The target is the transcriptional regulator MraZ from Finegoldia magna.

Target sequence: MFINEYFHNIDSKGRVIMPSKFRDEIGEEFYITKGMDECLFVYPVSAFIQMTEKLNKLSLTRRQARAFSRVFFSGASNQEIDKQGRFLIPQSLRSYADIKKEVAIIGVSNRIEIWDKEKWEQYSNDSSLNYDDLADGLNDLDL

Starting minibinder sequence: SEEERQKKIDEIVKVAEELAAELRKENTPEARRKIDRILIYAILGILEGLDAEDIIEKLRKIAQ

Every structure and outcome here reflects a computed view of the interface, not a laboratory measurement.

Problem 1. Is a binder with p.Gln6Leu and p.Ile43Leu an upgrade?

Solution. No, it is a predicted sidegrade, so the starting design remains the parent sequence. In the binder's first helix, Leu6 cannot make glutamine's hydrogen bond to the backbone of target Ser59. In its second helix, Leu43 stays on target Phe68 and trades target Leu55 for Phe72, exchanging one hydrophobic neighbor for another.

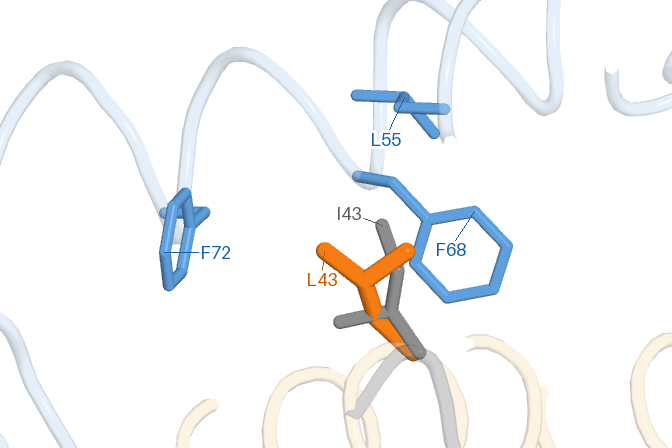
Binder p.Ile43Leu beside target Leu55, Phe68 and Phe72, with the old side chain gray, the new one orange and target residues blue. Only one of the repeated predictions is pictured each time, with dashes for its possible hydrogen bonds; only those that persist from model to model count as bonds in the text.

Problem 2. Are p.Ile40Glu and p.Ile43Arg good or bad news for binding?

Solution. Bad news: predicted binding suffers greatly, and the parent sequence stays. Binder Ile40 ordinarily rests against target Lys34, Gly35, Val71 and Phe72, and binder Ile43 against target Leu55 and Phe68. The variant cannot be placed reliably, plausibly because burying charges on this largely nonpolar surface is costly.

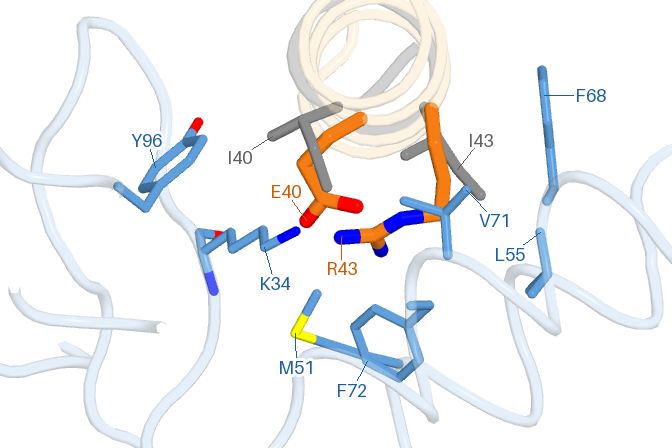
Binder p.Ile40Glu and p.Ile43Arg with target Lys34, Leu55, Phe68, Val71 and Phe72.

Problem 3. Is the effect of p.Ile9Val, p.Ile40Trp and p.Ile46Val on affinity positive, negative or null?

Solution. Strongly negative in the prediction, so none is kept. Binder Trp40 leaves target Gly35 and reaches Thr33 and Gly75. Binder Val46 retains target Leu58, while binder Val9 has no stable partner. The whole binder shifts, separating its Leu39 from target Phe68, perhaps to accommodate the bulky indole.

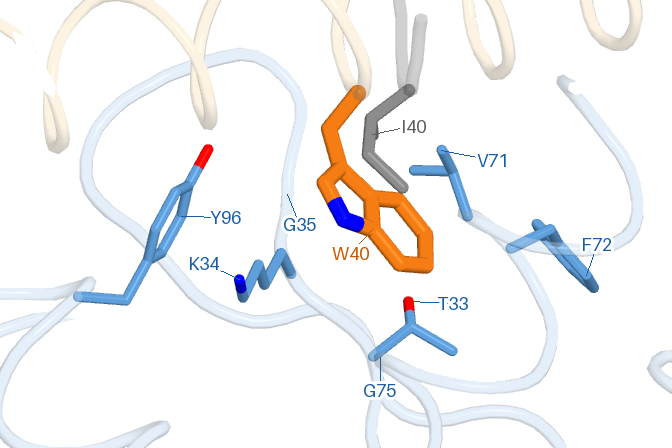
Binder p.Ile40Trp among target Thr33, Lys34, Val71, Phe72 and Gly75.

Problem 4. How do p.Arg37Tyr and p.Leu44Ala change affinity for the target?

Solution. They leave predicted affinity about unchanged and are not adopted. Binder Tyr37 gives up a salt bridge to target Glu38 but hydrogen-bonds to the backbone of target Tyr96. Binder Ala44 keeps target Met36 while losing Gly35, Phe41 and Phe72. Gains may offset losses, or the leucine may be dispensable.

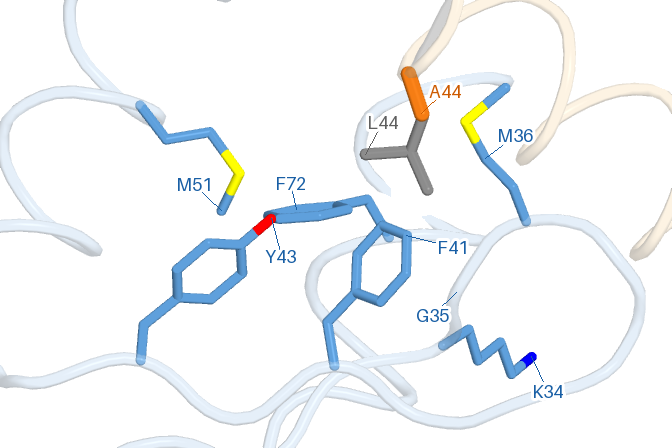
Binder p.Leu44Ala facing target Gly35, Met36, Phe41 and Phe72.

Problem 5. Do p.Asp36Trp, p.Tyr41Met and p.Glu48Ser make an upgrade?

Solution. No, a large predicted downgrade, and the parent sequence stands. Binder positions 36 and 48 lose their salt bridges to target Lys34 and Arg111, and binder Lys58 parts from target Asp37. Packing of binder Trp36 on target Val71, and of binder Met41 on target Met36, apparently cannot compensate.

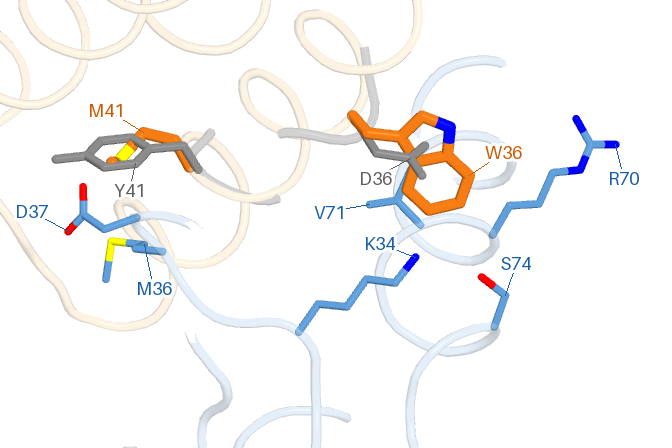
Binder p.Asp36Trp and p.Tyr41Met near target Lys34, Met36, Asp37 and Val71.

Problem 6. What news do p.Glu17Val and p.Gly45Ile bring for binding?

Solution. Bad news: modelled binding falls sharply, and both are dropped. Binder Val17 loses glutamate's hydrogen bond to target Gln64 and only grazes that residue. Binder Ile45 gains packing against target Met36, but a branched side chain in place of glycine may crowd the binder's own fold. Either could be responsible.

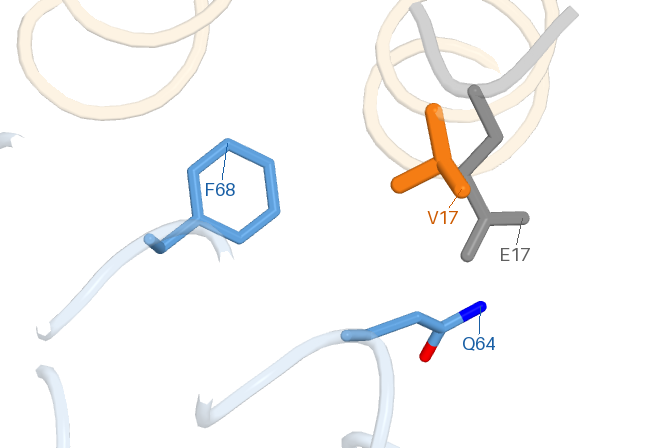
Binder p.Glu17Val beside target Gln64 and Phe68.

Problem 7. Is the effect of p.Ile9Val, p.Ile43Thr and p.Leu47Pro positive, negative or null?

Solution. Very negative for predicted affinity, so the parent sequence stays. Binder Val9 remains peripheral, binder Thr43 keeps isoleucine's partners, and binder Pro47 meets target Met51, Leu55 and Leu58 while leaving Lys34. Contact alone may mislead here: threonine brings a hydroxyl into a hydrophobic patch, and proline tends to disrupt helices.

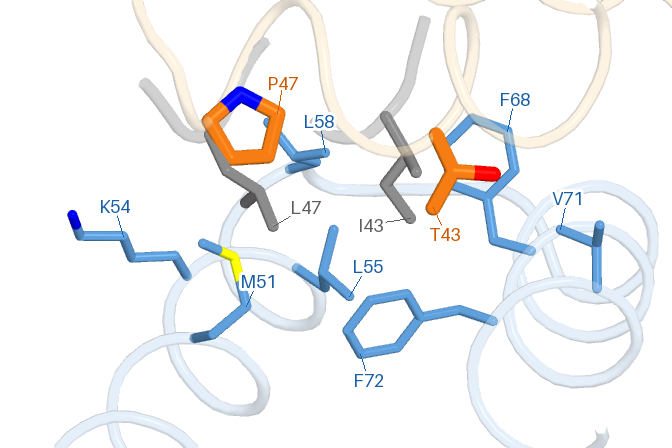
Binder p.Leu47Pro and p.Ile43Thr with target Met51, Lys54, Leu55, Leu58 and Phe68.

Problem 8. How do p.Asp36His, p.Ile46Ala and p.Glu48Leu change affinity?

Solution. They are predicted to lower it and are discarded. Binder His36 and Leu48 lack the negative charges that pair with target Lys34 and Arg111, and binder Ala46 no longer reaches target Leu58. Lost charge pairing and lost packing may both contribute.

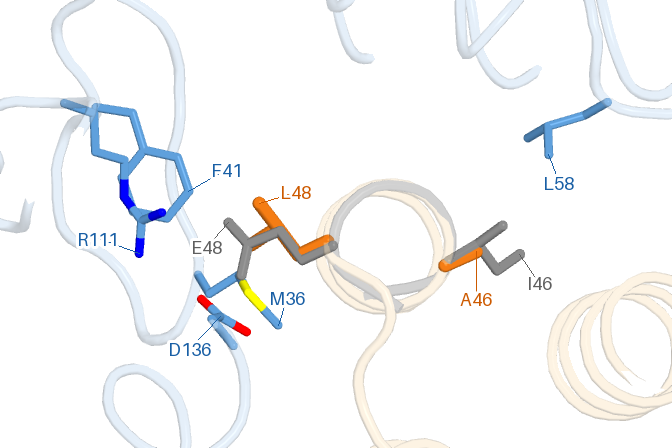
Binder p.Glu48Leu and p.Ile46Ala near target Met36, Phe41, Leu58 and Arg111.

Problem 9. Are p.Ile9Gly, p.Arg37Asn and p.Ile40His an upgrade?

Solution. No, a steep computed downgrade, and none carries forward. Binder Asn37 loses the salt bridge to target Glu38, the more polar binder His40 loses target Gly35, and binder Arg32 approaches the like-charged target Arg70. Glycine may also destabilize the binder's first helix.

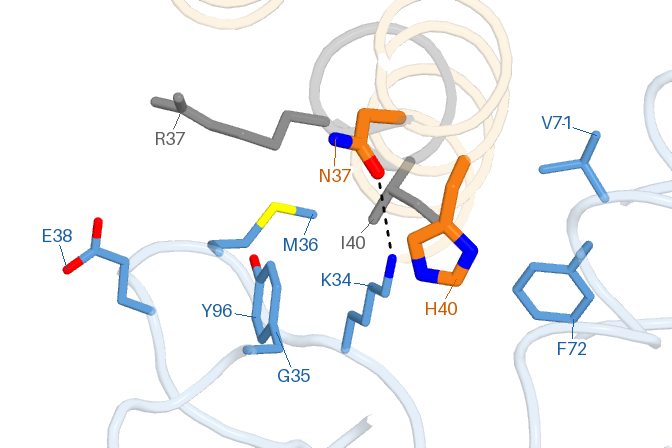
Binder p.Ile40His and p.Arg37Asn with target Lys34, Gly35, Glu38, Val71 and Phe72.

Problem 10. Are p.Gly45Lys and p.Leu47Arg good or bad news for binding?

Solution. Bad news: expected binding drops steeply, and the parent sequence stands. In the parent, binder Gly45 skims target Met36, and binder Leu47 lies against target Lys54 and Leu55. No dependable arrangement emerges for the variant, so repulsion from target Lys54 is only a guess.

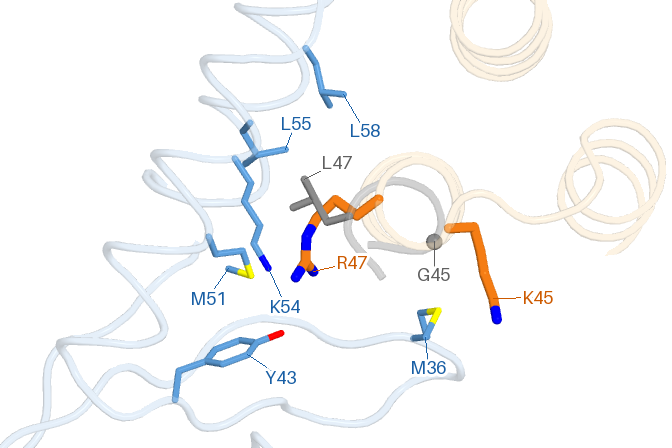
Binder p.Leu47Arg and p.Gly45Lys with target Met36, Lys54 and Leu55.

Problem 11. Is the effect of p.Leu39Tyr and p.Ile40Met on affinity positive, negative or null?

Solution. Roughly null as modelled, so neither is kept. Binder Tyr39 covers target Phe68 and Val71 as leucine does, and binder Met40 retains target Lys34, Val71 and Phe72, though not Gly35. An aromatic ring and a flexible nonpolar chain seem adequate stand-ins.

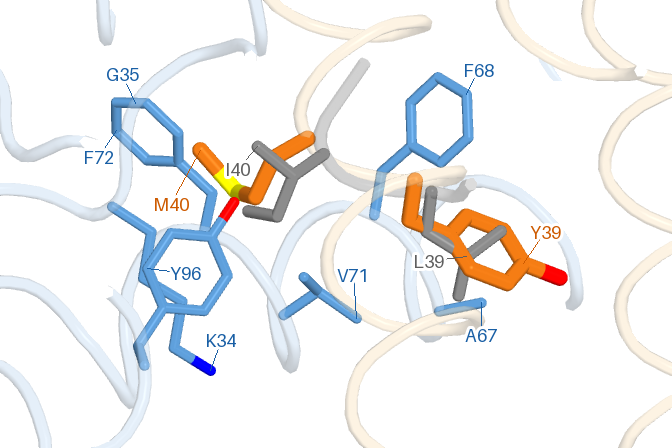
Binder p.Ile40Met and p.Leu39Tyr against target Lys34, Phe68, Val71 and Phe72.

Problem 12. How do p.Asp10Leu and p.Ile40Tyr change affinity?

Solution. Predicted affinity hardly moves, and the parent sequence stays. Binder position 10 still only brushes target Ser59. Binder Tyr40 preserves most of isoleucine's packing and hydrogen-bonds to the backbone of target Lys34, while binder Tyr41 bonds to target Tyr96. These gains may balance the lost salt bridge between binder Asp36 and target Lys34.

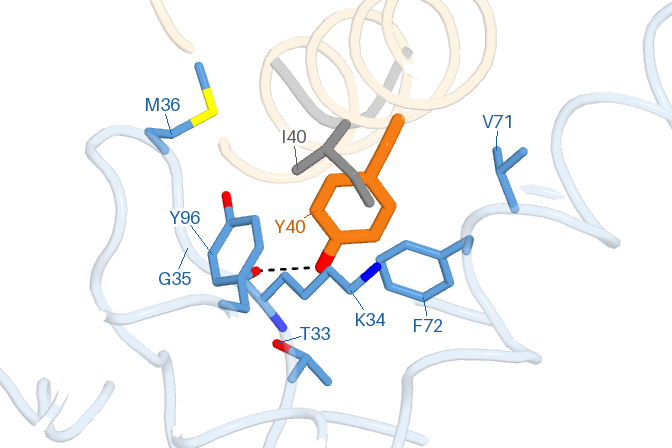
Binder p.Ile40Tyr among target Lys34, Val71, Phe72 and Tyr96.

Problem 13. Do p.Val13Ile, p.Arg37Ser and p.Leu39Phe amount to an upgrade?

Solution. No, more of a predicted sidegrade, and they are set aside. Binder positions 13 and 39 slip off target Phe68, and binder Ser37 touches target Glu38 without a salt bridge. Binder Arg33 may compensate by meeting target Glu38 and hydrogen-bonding to the backbone of target Ser95.

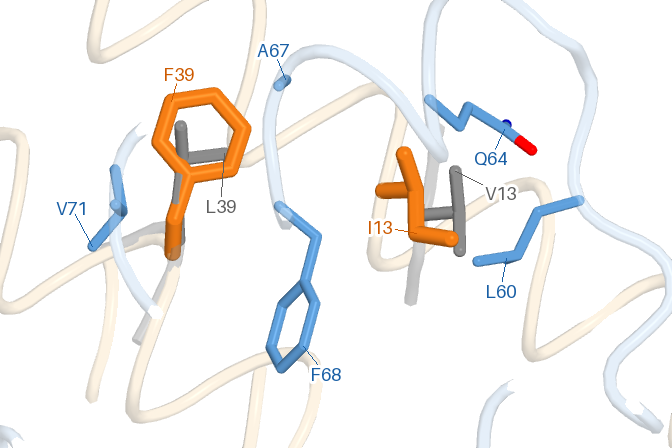
Binder p.Val13Ile and p.Leu39Phe near target Gln64, Phe68 and Val71.

Problem 14. What news do p.Glu48Gln and p.Leu50Tyr bring for binding?

Solution. Neutral news: computed binding is similar, and the parent sequence stands. Binder Gln48 forfeits the salt bridge to target Arg111, while Tyr50, in a binder loop, keeps leucine's contact with target Met36. That bridge appears nonessential, at least in this pairing.

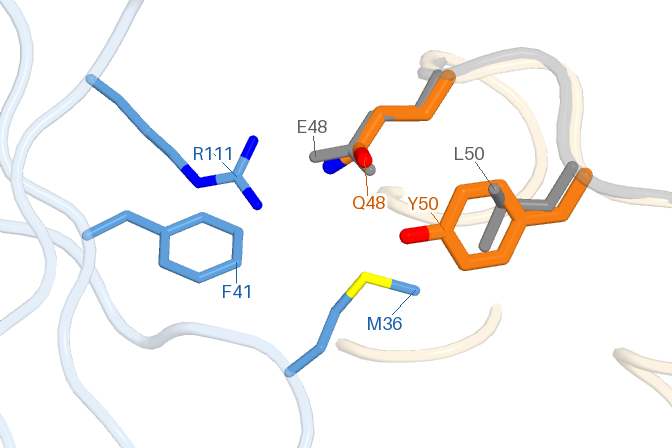
Binder p.Glu48Gln and p.Leu50Tyr with target Met36, Phe41 and Arg111.

Problem 15. Is the effect of p.Glu17Phe and p.Ile43Leu on affinity positive, negative or null?

Solution. Positive in the prediction, and this variant becomes the parent sequence. Binder Phe17 gives up the hydrogen bond to target Gln64 but spreads across target Gln64, Ala67 and Phe68. Binder Leu43 again trades target Leu55 for Phe72. Since p.Ile43Leu brings no gain alongside p.Gln6Leu in round 1, the ring's coverage of nonpolar surface is the likelier cause, although it is not tested alone.

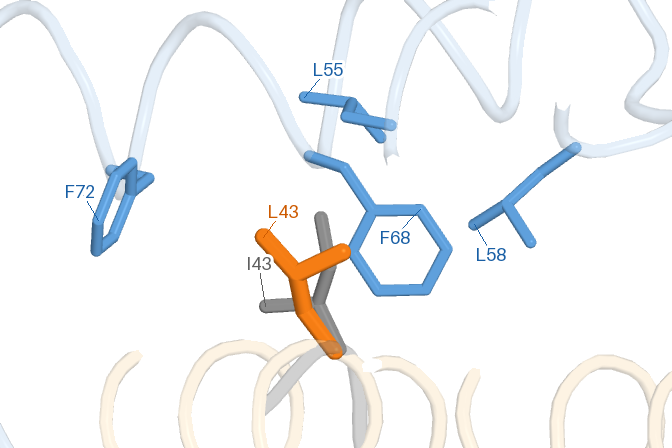
Binder p.Ile43Leu among target Leu55, Leu58, Phe68 and Phe72.

Problem 16. How do p.Val13Ala, p.Asp36Glu and p.Leu44Asn change affinity?

Solution. They are predicted to raise it, and all three join the parent sequence. The longer binder Glu36 keeps the salt bridge to target Lys34 and now packs against target Lys34 and Tyr96 instead of Val71. Binder Ala13 largely withdraws from target Leu60, Gln64 and Phe68, while binder Asn44 keeps target Met36 and Phe41 but loses Gly35 and Phe72.

Elsewhere, binder Gln6 regains a hydrogen bond to target Ser59 lost in the previous round, and binder Ile40 and Ile46 reach target Tyr96 and Phe68, respectively. Smaller side chains may let the helices settle differently, but no single substitution can take the credit.

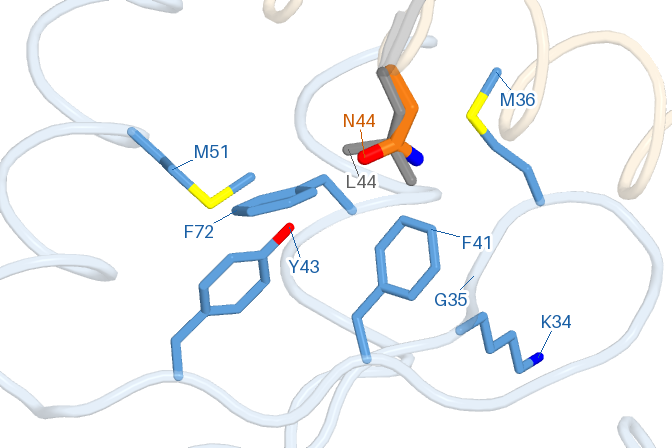
Binder p.Leu44Asn facing target Gly35, Met36, Phe41 and Phe72.

Problem 17. Are p.Ile9Val, p.Ile40Asn and p.Ala42Ile an upgrade?

Solution. No, a large predicted downgrade, and none is kept. In the parent sequence, binder Ile9 is peripheral, binder Ile40 covers target Lys34, Gly35, Val71 and Tyr96, and binder Ala42 abuts target Phe68. Asparagine may be too polar and isoleucine too bulky for their new sites, but the variant's placement is too uncertain to tell.

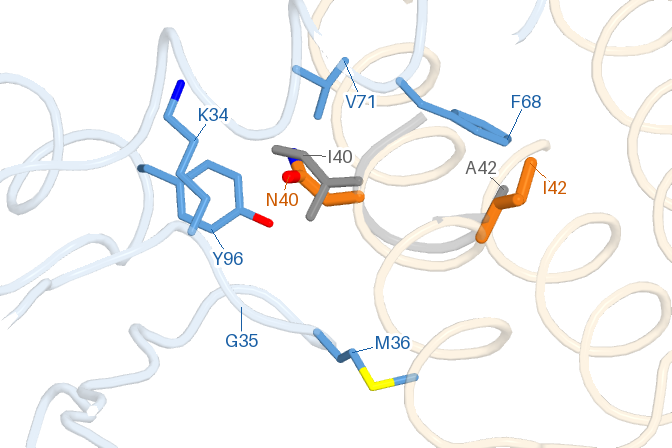
Binder p.Ile40Asn and p.Ala42Ile with target Lys34, Gly35, Phe68, Val71 and Tyr96.

Problem 18. Are p.Ala13Gln, p.Arg37His and p.Leu43Glu good or bad news for binding?

Solution. Bad news: predicted binding is much weaker, so the parent sequence stays. Binder Gln13 reaches target Leu60, and binder His37 replaces the salt bridge to target Glu38 with a hydrogen bond. Binder Glu43 places a carboxylate among target Leu55, Phe68 and Phe72, where shedding its water is probably costly.

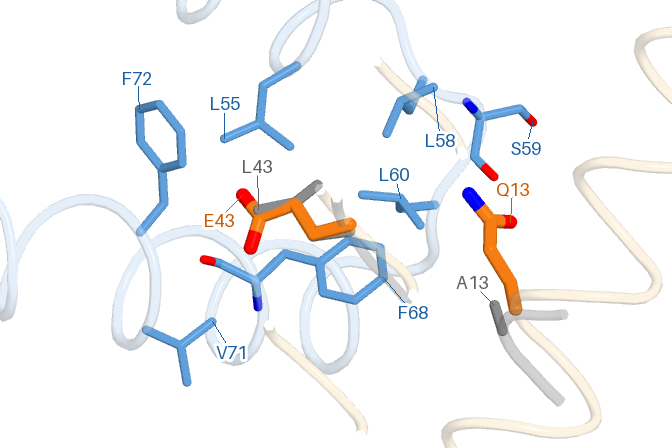
Binder p.Leu43Glu and p.Ala13Gln near target Leu55, Leu60, Phe68 and Phe72.

Problem 19. Is the effect of p.Gln6Ile, p.Arg37Tyr and p.Ala42His positive, negative or null?

Solution. Strongly negative for computed affinity, and all are discarded. No trustworthy complex emerges, but the new side chains cannot reproduce the parent's hydrogen bond to target Ser59 or salt bridge to target Glu38. Earlier rounds tolerate each loss, so suspicion falls on binder His42 crowding target Phe68.

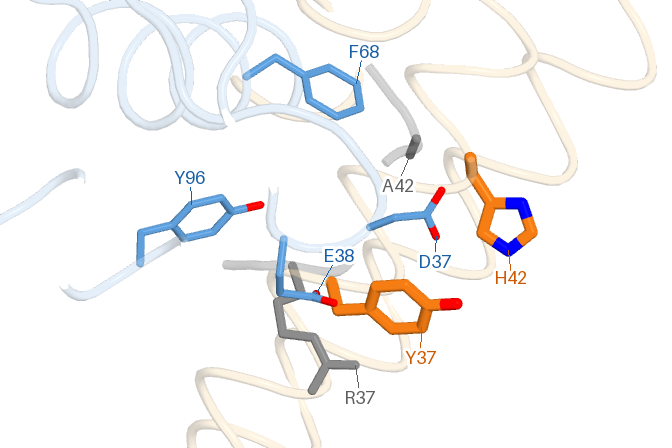
Binder p.Arg37Tyr and p.Ala42His, laid onto the parent's pose, with target Asp37, Glu38, Phe68 and Tyr96.

The best design comes from round 16 and carries p.Val13Ala, p.Glu17Phe, p.Asp36Glu, p.Ile43Leu and p.Leu44Asn. It is predicted to bind far better than the start, with a confidently modelled interface.

Final sequence: SEEERQKKIDEIAKVAFELAAELRKENTPEARRKIERILIYALNGILEGLDAEDIIEKLRKIAQ

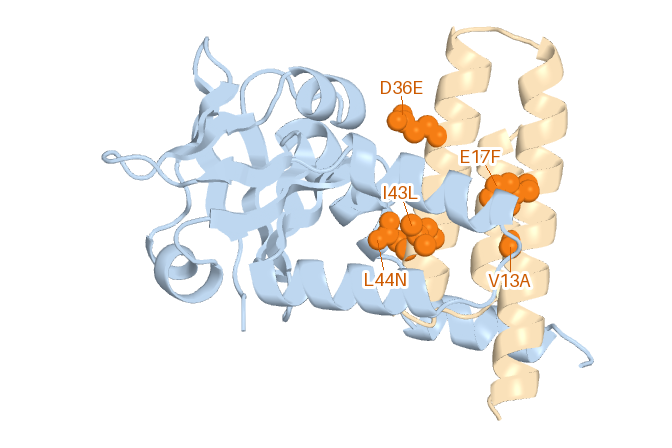
The final complex, with the target pale blue, the binder pale orange and side chains that differ from the start as orange spheres.

The predictions favor a binder whose second helix lays nonpolar side chains over target Leu55, Leu58, Phe68, Val71 and Phe72. Binder position 43 suits leucine or isoleucine, and position 40 suits isoleucine, with methionine or tyrosine tolerated. Binder Leu39, Ile46 and Leu47 extend this surface, and Phe17 appears to add useful coverage from the first helix. Binder positions 13 and 44 can accept smaller residues.

Around that core, the favored design pairs binder Glu36, Arg37, Glu48 and Lys58 with target Lys34, Glu38, Arg111 and Asp37, respectively. Individual salt bridges seem negotiable, but variants that remove the acids at both binder positions 36 and 48 fare worse.

Because the substitutions come in groups, the cautions are inferences. In the binder, the predictions argue against charged or polar residues at 43, against glutamate, asparagine, histidine or tryptophan at 40, against proline or arginine at 47, and against added bulk at Ala42 and Gly45.